User: The target is an RNA binding protein, and the site is a set of strands and loops where nonpolar side chains lie among charged residues and exposed backbone. How does a nanobody cover such a mixed surface, when every polar group it buries must give up water?

Target sequence: MDILGYVVQQRVVINLKSGTAVMGVVTAKKRTFCIVRDAEVVEPGAHPVRADGEVLIERADIDYIQLPERR

Starting nanobody: QVQLVESGGGLVQAGASLRLSCAASGSTSGGYTYYMGWYRQAPGKQRELVAAININSGSTNYADSVKGRFTISRDRAKNMVYLQMNSLKPEDTAVYYCNFIAVNYEGYSESWGQGTQVTVSS

Folding the sequences together gives this model.
């Protein structure tokens, strides 16, 4: 079981090693990347940008993934 | 509902240094990743980025016009960010605004301070 398989079909915040945050739904995982839809991207000093379509994120660029608290 | 309070502005002569502080208080619903930054606006001009930082990672972004002179830093324990402004020039004269962005899985929220005046005389 890998980290991307755990989050497929869930809305998450993906924190990249660069300091960029991507919020959205992980719709699929591939060997070296994942696919995120309904995404918004946040970077230091820039207003959040909604991404049309799909955002592909390399596994190697991911620092950690935050999930919502379940209750 | 994050409240931002800026301090440290004032009147200084060219070549001087000044340190701005921004205190963040309150809470965001379910926020996970936080960004803070400084923007400035001179009369008759558009608000522009000065410096910003990812509070969680420490990653920074600076406007080209301030690189090498200004440094943004954070104190996570005090929920503070600072802007150290060295080698100030008259063109740095502006109202400086603190900005806060909180990101969670549902979206983001953005807050602005009321601004602090920095005036650099020749």
């Amino acid at each position: 079981m890998d980290i991307l398989g755990y989050v497929v079909q869930q809305r998450v915040v993906i924190n990249l090693k660069s300091g960029t945050a991507v919020m959205g739904v992980v719709t699929a995982k591939k060997r070296t990347f994942c696919i995120v839809r309904d995404a918004e991207v946040v970077e230091p000093g820039a207003h959040p940008v909604r991404a049309d379509g799909e955002v592909l994120i390399e596994r190697a660029d991911i620092d950690y993934i935050q999930l919502p608290e379940r209750r | 509902q994050v409240q931002l309070v800026e301090s440290g502005g004032g009147l200084v002569q060219a070549g001087a240094s000044l340190r701005l502080s921004c205190a963040a208080s309150g809470s965001t619903s379910g926020g996970y990743t936080y960004y803070m930054g400084w923007y400035r606006q001179a009369p008759g001009k558009q608000r522009e980025l000065v410096a910003a930082i990812n509070i969680n990672s420490g990653s920074t972004n600076y406007a080209d016009s301030v690189k090498g002179r200004f440094t943004i830093s954070r104190d996570r324990a005090k929920n503070m960010v600072y802007l150290q402004m060295n080698s100030l020039k008259p063109e740095d004269t502006a109202v400086y605004y603190c900005n806060f962005i909180a990101v969670n899985y549902e979206g983001y929220s953005e807050s602005w301070g009321q601004g602090t005046q920095v005036t650099v005389s020749s």

Advisor: The starting design combines packing with hydrogen bonds. CDR1 meets the target's strands and the loop around Pro44, CDR2 bonds to target backbone, CDR3 lies across side chains, and framework residues reach the target's Gly45. Numbering is sequential along each chain, with no antibody scheme. All structures and binding changes here are computed predictions, not measurements. Each mutant is compared with the reference, the best design so far.

User: Assess whether the mutant combining Y32L, T33S and N61Y is likely to gain or lose affinity.

Advisor: Likely to lose a great deal. In the reference, CDR1's Tyr32 grazes the target's Gln66, and its neighbour Thr33 hydrogen-bonds to Asn15 and Gln66. CDR2's Asn61 rests on the target's Pro44 and bonds to its backbone. The mutant has no reliable pose, and the loss cannot be assigned to any one swap.

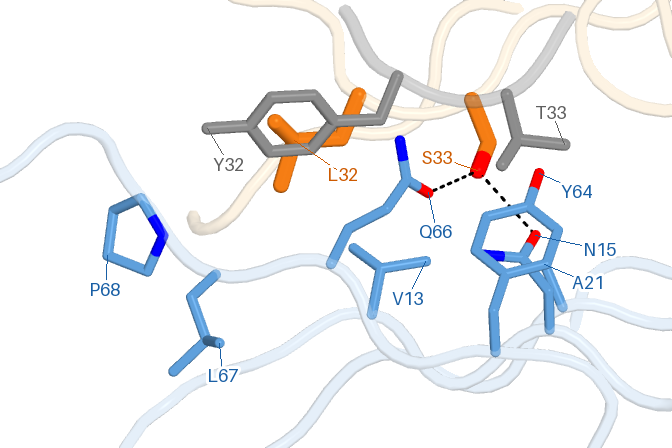
T33S and Y32L near the target's Asn15 and Gln66, with old side chains gray, new ones orange and target residues blue. The close-ups each come from a single predicted structure, whose polar contacts are dashed; the discussion ignores those that don't recur across predictions.

User: Does Y108Q reduce binding to the target?

Advisor: Yes, predicted binding falls sharply. Tyr108 in CDR3 lies against the target's Glu40 and Pro48. The glutamine mutant cannot be placed with confidence, but a flexible amide is plausibly a poor substitute for a broad ring against proline.

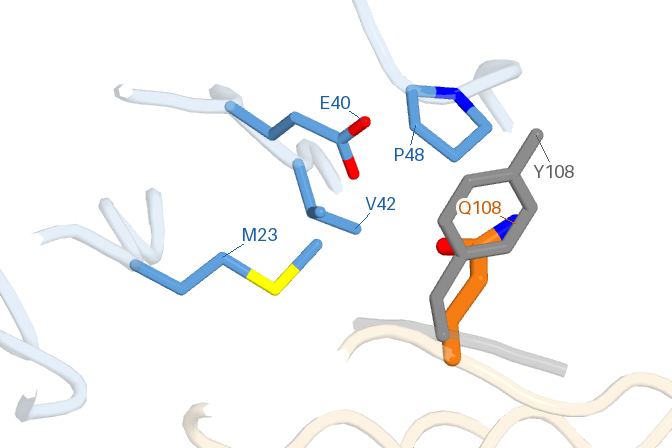
Y108Q beside the target's Met23, Glu40, Val42 and Pro48.

User: Tell me whether Y105R leaves the nanobody binding better or worse than the reference.

Advisor: Worse, by prediction. Tyr105 in CDR3 packs against the target's Arg11, Val12 and Pro68. Arginine would bring a positive charge near Arg11, which may be unfavorable, though this mutant's pose is too uncertain to tell.

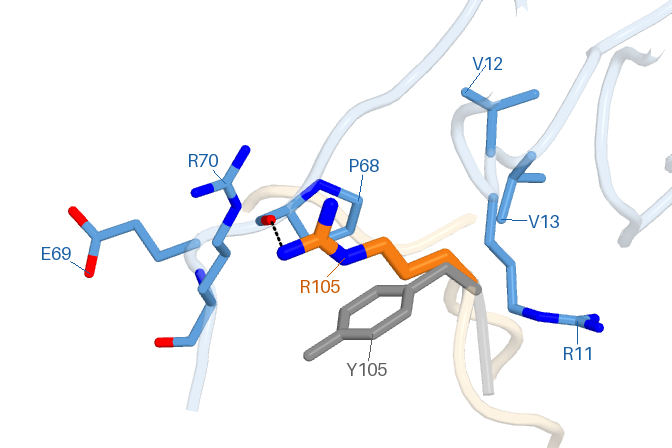
Y105R with target residues including Arg11, Val12 and Pro68.

User: Does Y108E reduce the nanobody's affinity?

Advisor: Yes, a large drop is expected, and no dependable pose emerges. Glutamate removes the ring that covers the target's Glu40 and Pro48, and might repel Glu40. Since neutral glutamine also does badly, lost packing is the simpler explanation for both.

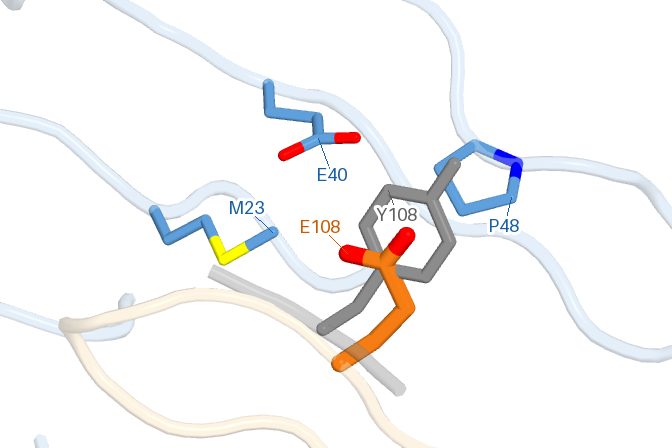
Y108E beside the target's Met23, Glu40 and Pro48.

User: Is the S57Q mutant likely to gain or lose affinity?

Advisor: Likely to gain. Ser57 in CDR2 only brushes the target's Gly19. Glutamine settles against that glycine and hydrogen-bonds to the backbone of the target's Lys17, so its extra length appears to bring a polar group within reach of the loop. S57Q joins the reference.

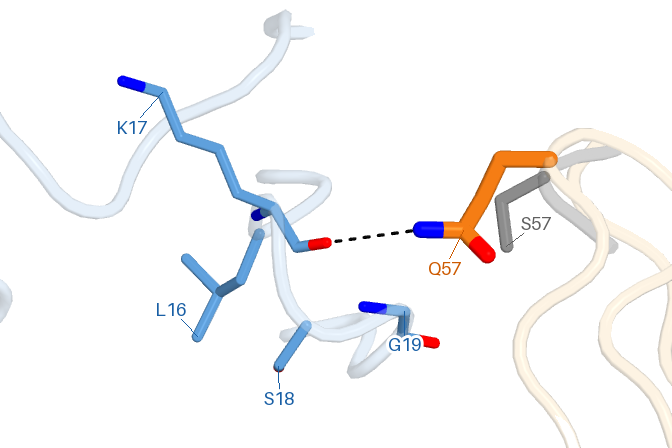
S57Q beside the target's Leu16, Lys17, Ser18 and Gly19.

User: Does combining Y32V, Y35N and V103I reduce binding?

Advisor: Yes, modelled binding is far weaker. In the reference, the binder's Tyr32 skims Gln66, while Tyr35, also in CDR1, bonds to target backbone at Gly19, Ala21 and Val42 and lies over Val42, Glu43 and Pro44. CDR3's Val103 sits on the target's Val13, Met23 and Val42. The swaps could disturb both packing sites, but there is no trustworthy pose, and their effects cannot be separated here.

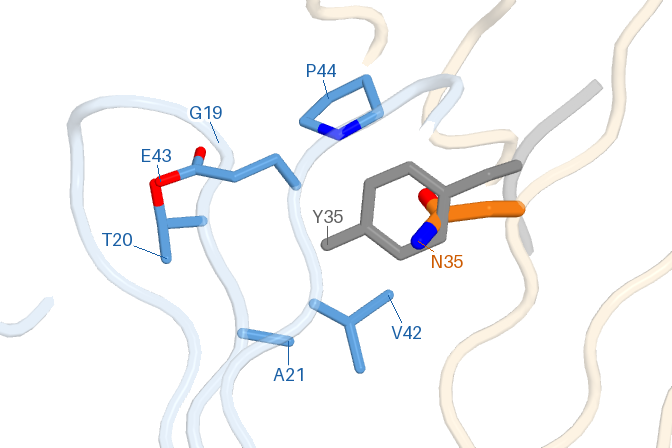
Y35N with the target's Gly19 to Ala21 and Val42 to Pro44.

User: Tell me whether G107L makes binding better or worse.

Advisor: Much worse, as computed. Gly107 in CDR3 makes only glancing contact with the target's Met23, and the mutant has no convincing placement. The contacts don't explain so large a loss. Leucine may not fit, or the loop may need a backbone shape that glycine adopts more easily.

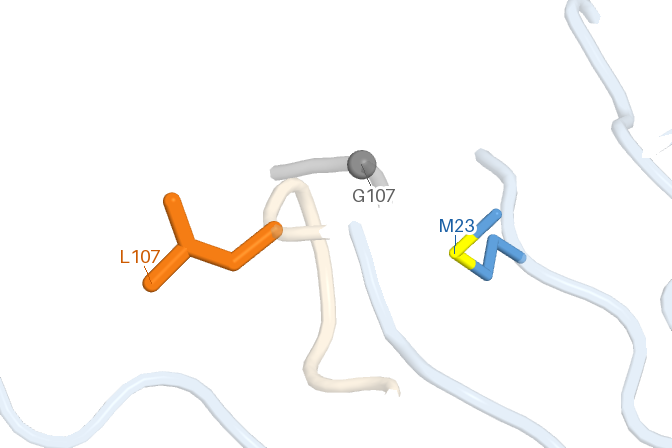
G107L beside the target's Met23.

User: Does Y35F reduce affinity for the target?

Advisor: No, it raises predicted affinity. The binder's Tyr35 hydrogen-bonds to target backbone at Gly19, Ala21 and Val42. Phenylalanine gives up those bonds, keeps the packing on Val42, Glu43 and Pro44, and adds packing on Ala21. Elsewhere, the binder's Thr33 recovers a bond to Gln66 seen in the starting design, and its Gln57 comes off Gly19. Perhaps the hydroxyl's bonds do not repay the cost of taking it out of water. Y35F is carried forward.

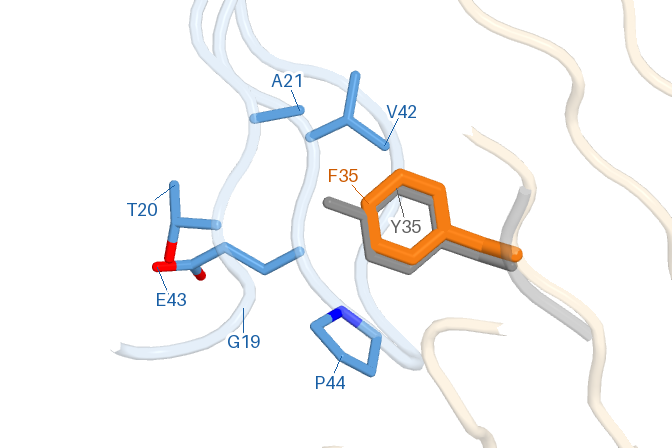
Y35F among target residues including Ala21, Val42, Glu43 and Pro44.

User: Assess whether I55V, S59I and E106L together are likely to gain or lose affinity.

Advisor: Likely to gain. In CDR2, position 55 has no lasting target contact with either side chain, while position 59 trades serine's bond to the backbone of the target's Ser18 for isoleucine's packing on Ser18 and Gly19. In CDR3, Glu106 has no stable partner, and leucine just grazes the target's Arg11. The binder's Gln57 also shifts its bonding from the Lys17 backbone to the Leu16 backbone and Asp63. The new packing and rearranged bonds may both help, but no single swap can take the credit. All three enter the reference.

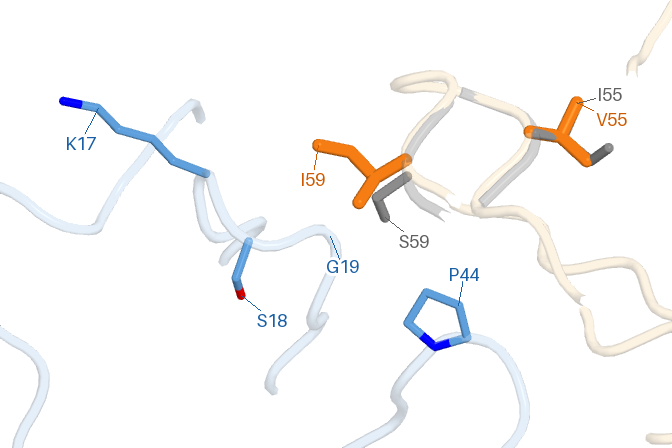
S59I and I55V with the target's Lys17, Ser18, Gly19 and Pro44.

User: Does F35I reduce binding?

Advisor: Yes, it is predicted to. The binder's Phe35 spans the target's Ala21, Val42, Glu43 and Pro44, whereas isoleucine reaches only Val42 and Pro44. Being nonpolar seems insufficient here without the ring's breadth.

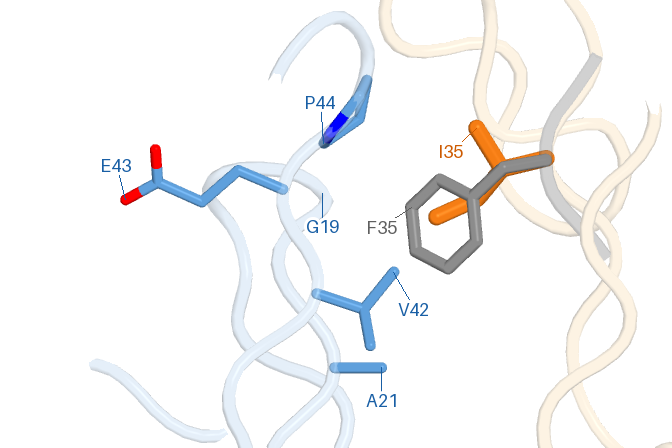
F35I beside the target's Gly19, Ala21, Val42, Glu43 and Pro44.

User: Does L106A leave binding better or worse than the reference?

Advisor: Neither; computed binding looks about equal. The binder's Leu106 has only a faint contact with the target's Arg11, and alanine has none that persists. Leucine's bulk therefore seems unnecessary for the earlier gain, though removing glutamate might still have mattered. The reference keeps leucine.

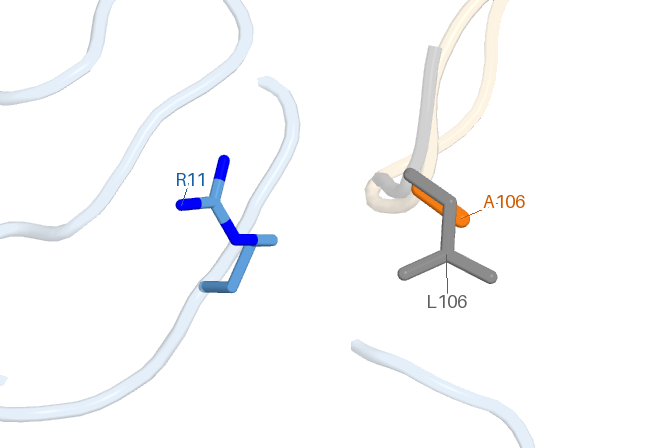
L106A near the target's Arg11.

User: Does G31E reduce the nanobody's affinity?

Advisor: No, predicted affinity stays about where it is. Gly31 in CDR1 bonds through its own backbone to the target's Gln66, while glutamate merely brushes that residue. The bond appears to be dispensable, or its loss is offset. Glycine stays.

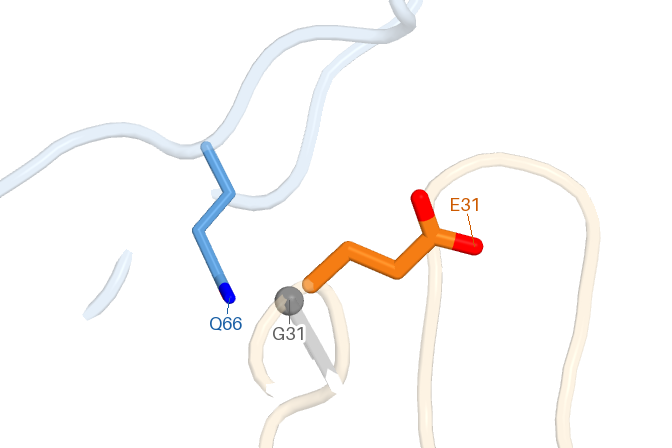
G31E near the target's Gln66.

User: Assess whether the N61F mutant is likely to gain or lose affinity.

Advisor: Likely to lose. The binder's Asn61 both rests on the target's Pro44 and bonds to its backbone. Phenylalanine cannot make that bond and hardly meets the proline. A small polar side chain seems to suit this spot, consistent with the poor result for the earlier combination containing N61Y.

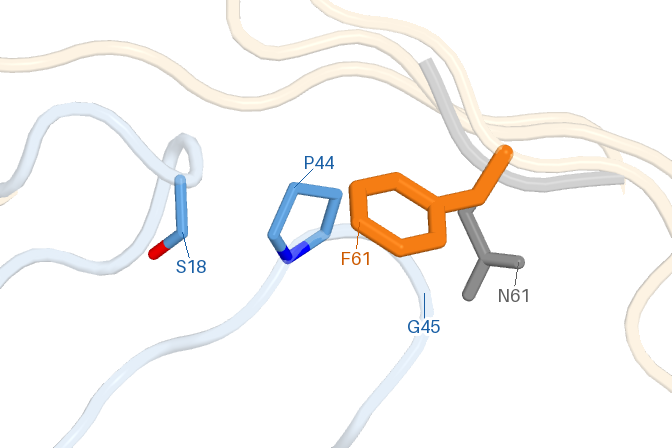
N61F beside the target's Ser18, Pro44 and Gly45.

User: Does V103I on its own reduce binding?

Advisor: Yes, modelled binding weakens. The binder's Val103 fits against the target's Val13, Met23 and Val42, but isoleucine loses Val13. The binder's Tyr32 picks up a backbone hydrogen bond to Gln66 and packing on Leu67, without making up the difference. The extra carbon may prevent close seating on this nonpolar patch.

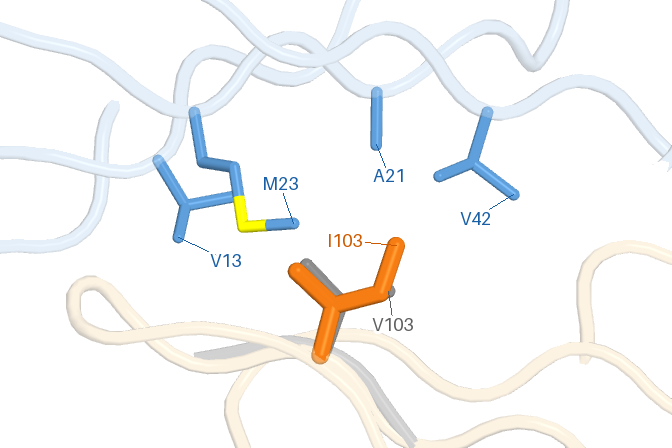
V103I among the target's Val13, Ala21, Met23 and Val42.

User: Tell me whether Y105R, made in the current reference, binds better or worse.

Advisor: Worse again in the prediction. This time there is a pose to read, and arginine lies against the target's Arg11, Val12 and Pro68, just as tyrosine does. The contacts alone don't explain the loss. Repulsion from Arg11, or replacing a rigid ring with a flexible chain, could account for both results.

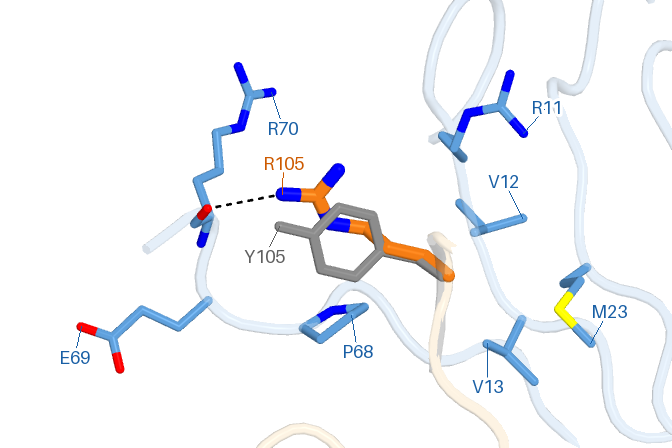
Y105R with target residues including Arg11, Val12, Met23 and Pro68.

User: Does Q57H reduce affinity for the target?

Advisor: Yes, expected affinity falls. Like the binder's Gln57, histidine bonds to the target's Leu16 backbone and Asp63, and it adds packing on Gly19 and Tyr64. Nothing in those contacts accounts for the decline. The stiffer ring may make the same bonds with poorer geometry, and glutamine stays.

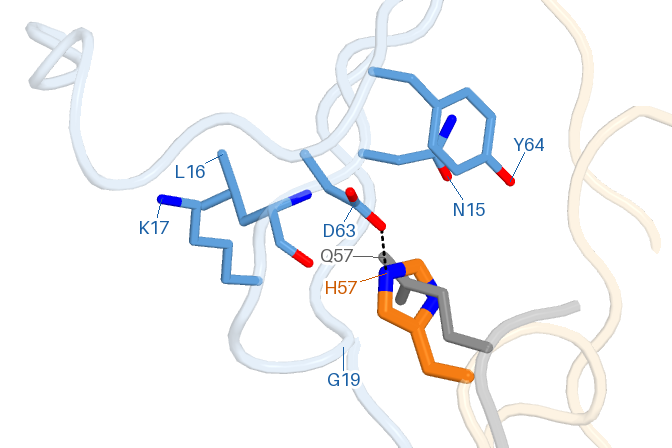
Q57H with target residues including Leu16, Gly19, Asp63 and Tyr64.

User: Which design comes out best overall?

Advisor: The one carrying Y35F, I55V, S57Q, S59I and E106L. It is predicted to bind far better than the start, and its interface is modelled with confidence.

Final sequence: QVQLVESGGGLVQAGASLRLSCAASGSTSGGYTYFMGWYRQAPGKQRELVAAINVNQGITNYADSVKGRFTISRDRAKNMVYLQMNSLKPEDTAVYYCNFIAVNYLGYSESWGQGTQVTVSS

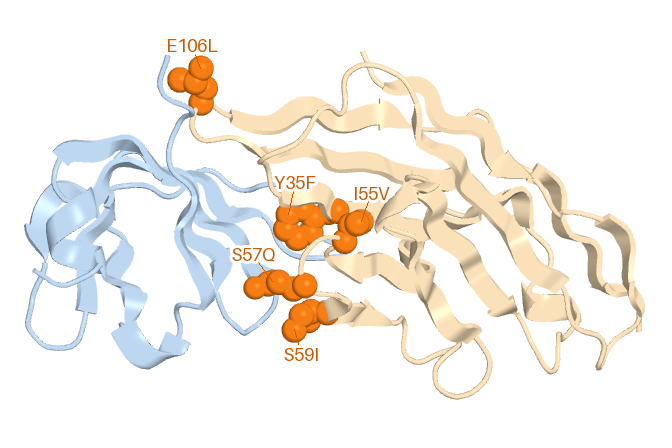
The whole final complex, with the target pale blue, the binder pale orange and side chains that differ from the start as orange spheres.

User: What does this target want from a binder?

Advisor: The predictions favor closely fitted packing, bordered by polar groups that reach target backbone. At binder position 35, phenylalanine covers the target's Ala21 and Val42 to Pro44, and does better than tyrosine or isoleucine. In CDR3, they favor a compact Val103 on the target's Val13, Met23 and Val42, an aromatic Tyr105 against Arg11, Val12 and Pro68, and an aromatic Tyr108 against Met23, Glu40 and Pro48, with glycine kept at 107.

In CDR2, they favor amides: Gln57 reaching the target's Leu16 backbone and Asp63, and Asn61 on the Pro44 backbone. The binder's Ile59 and Thr33 also belong to the favored interface, though neither is tested alone, while positions 31 and 106 tolerate the single swaps tried.

The predictions argue against replacing the rings at 105 and 108 with charged or flexible polar chains, adding bulk at 103 or 107, and putting rings at 57 or 61. They also caution against judging a swap by added contacts, since Phe35 is favored despite shedding hydrogen bonds and His57 is disfavored despite touching more of the target.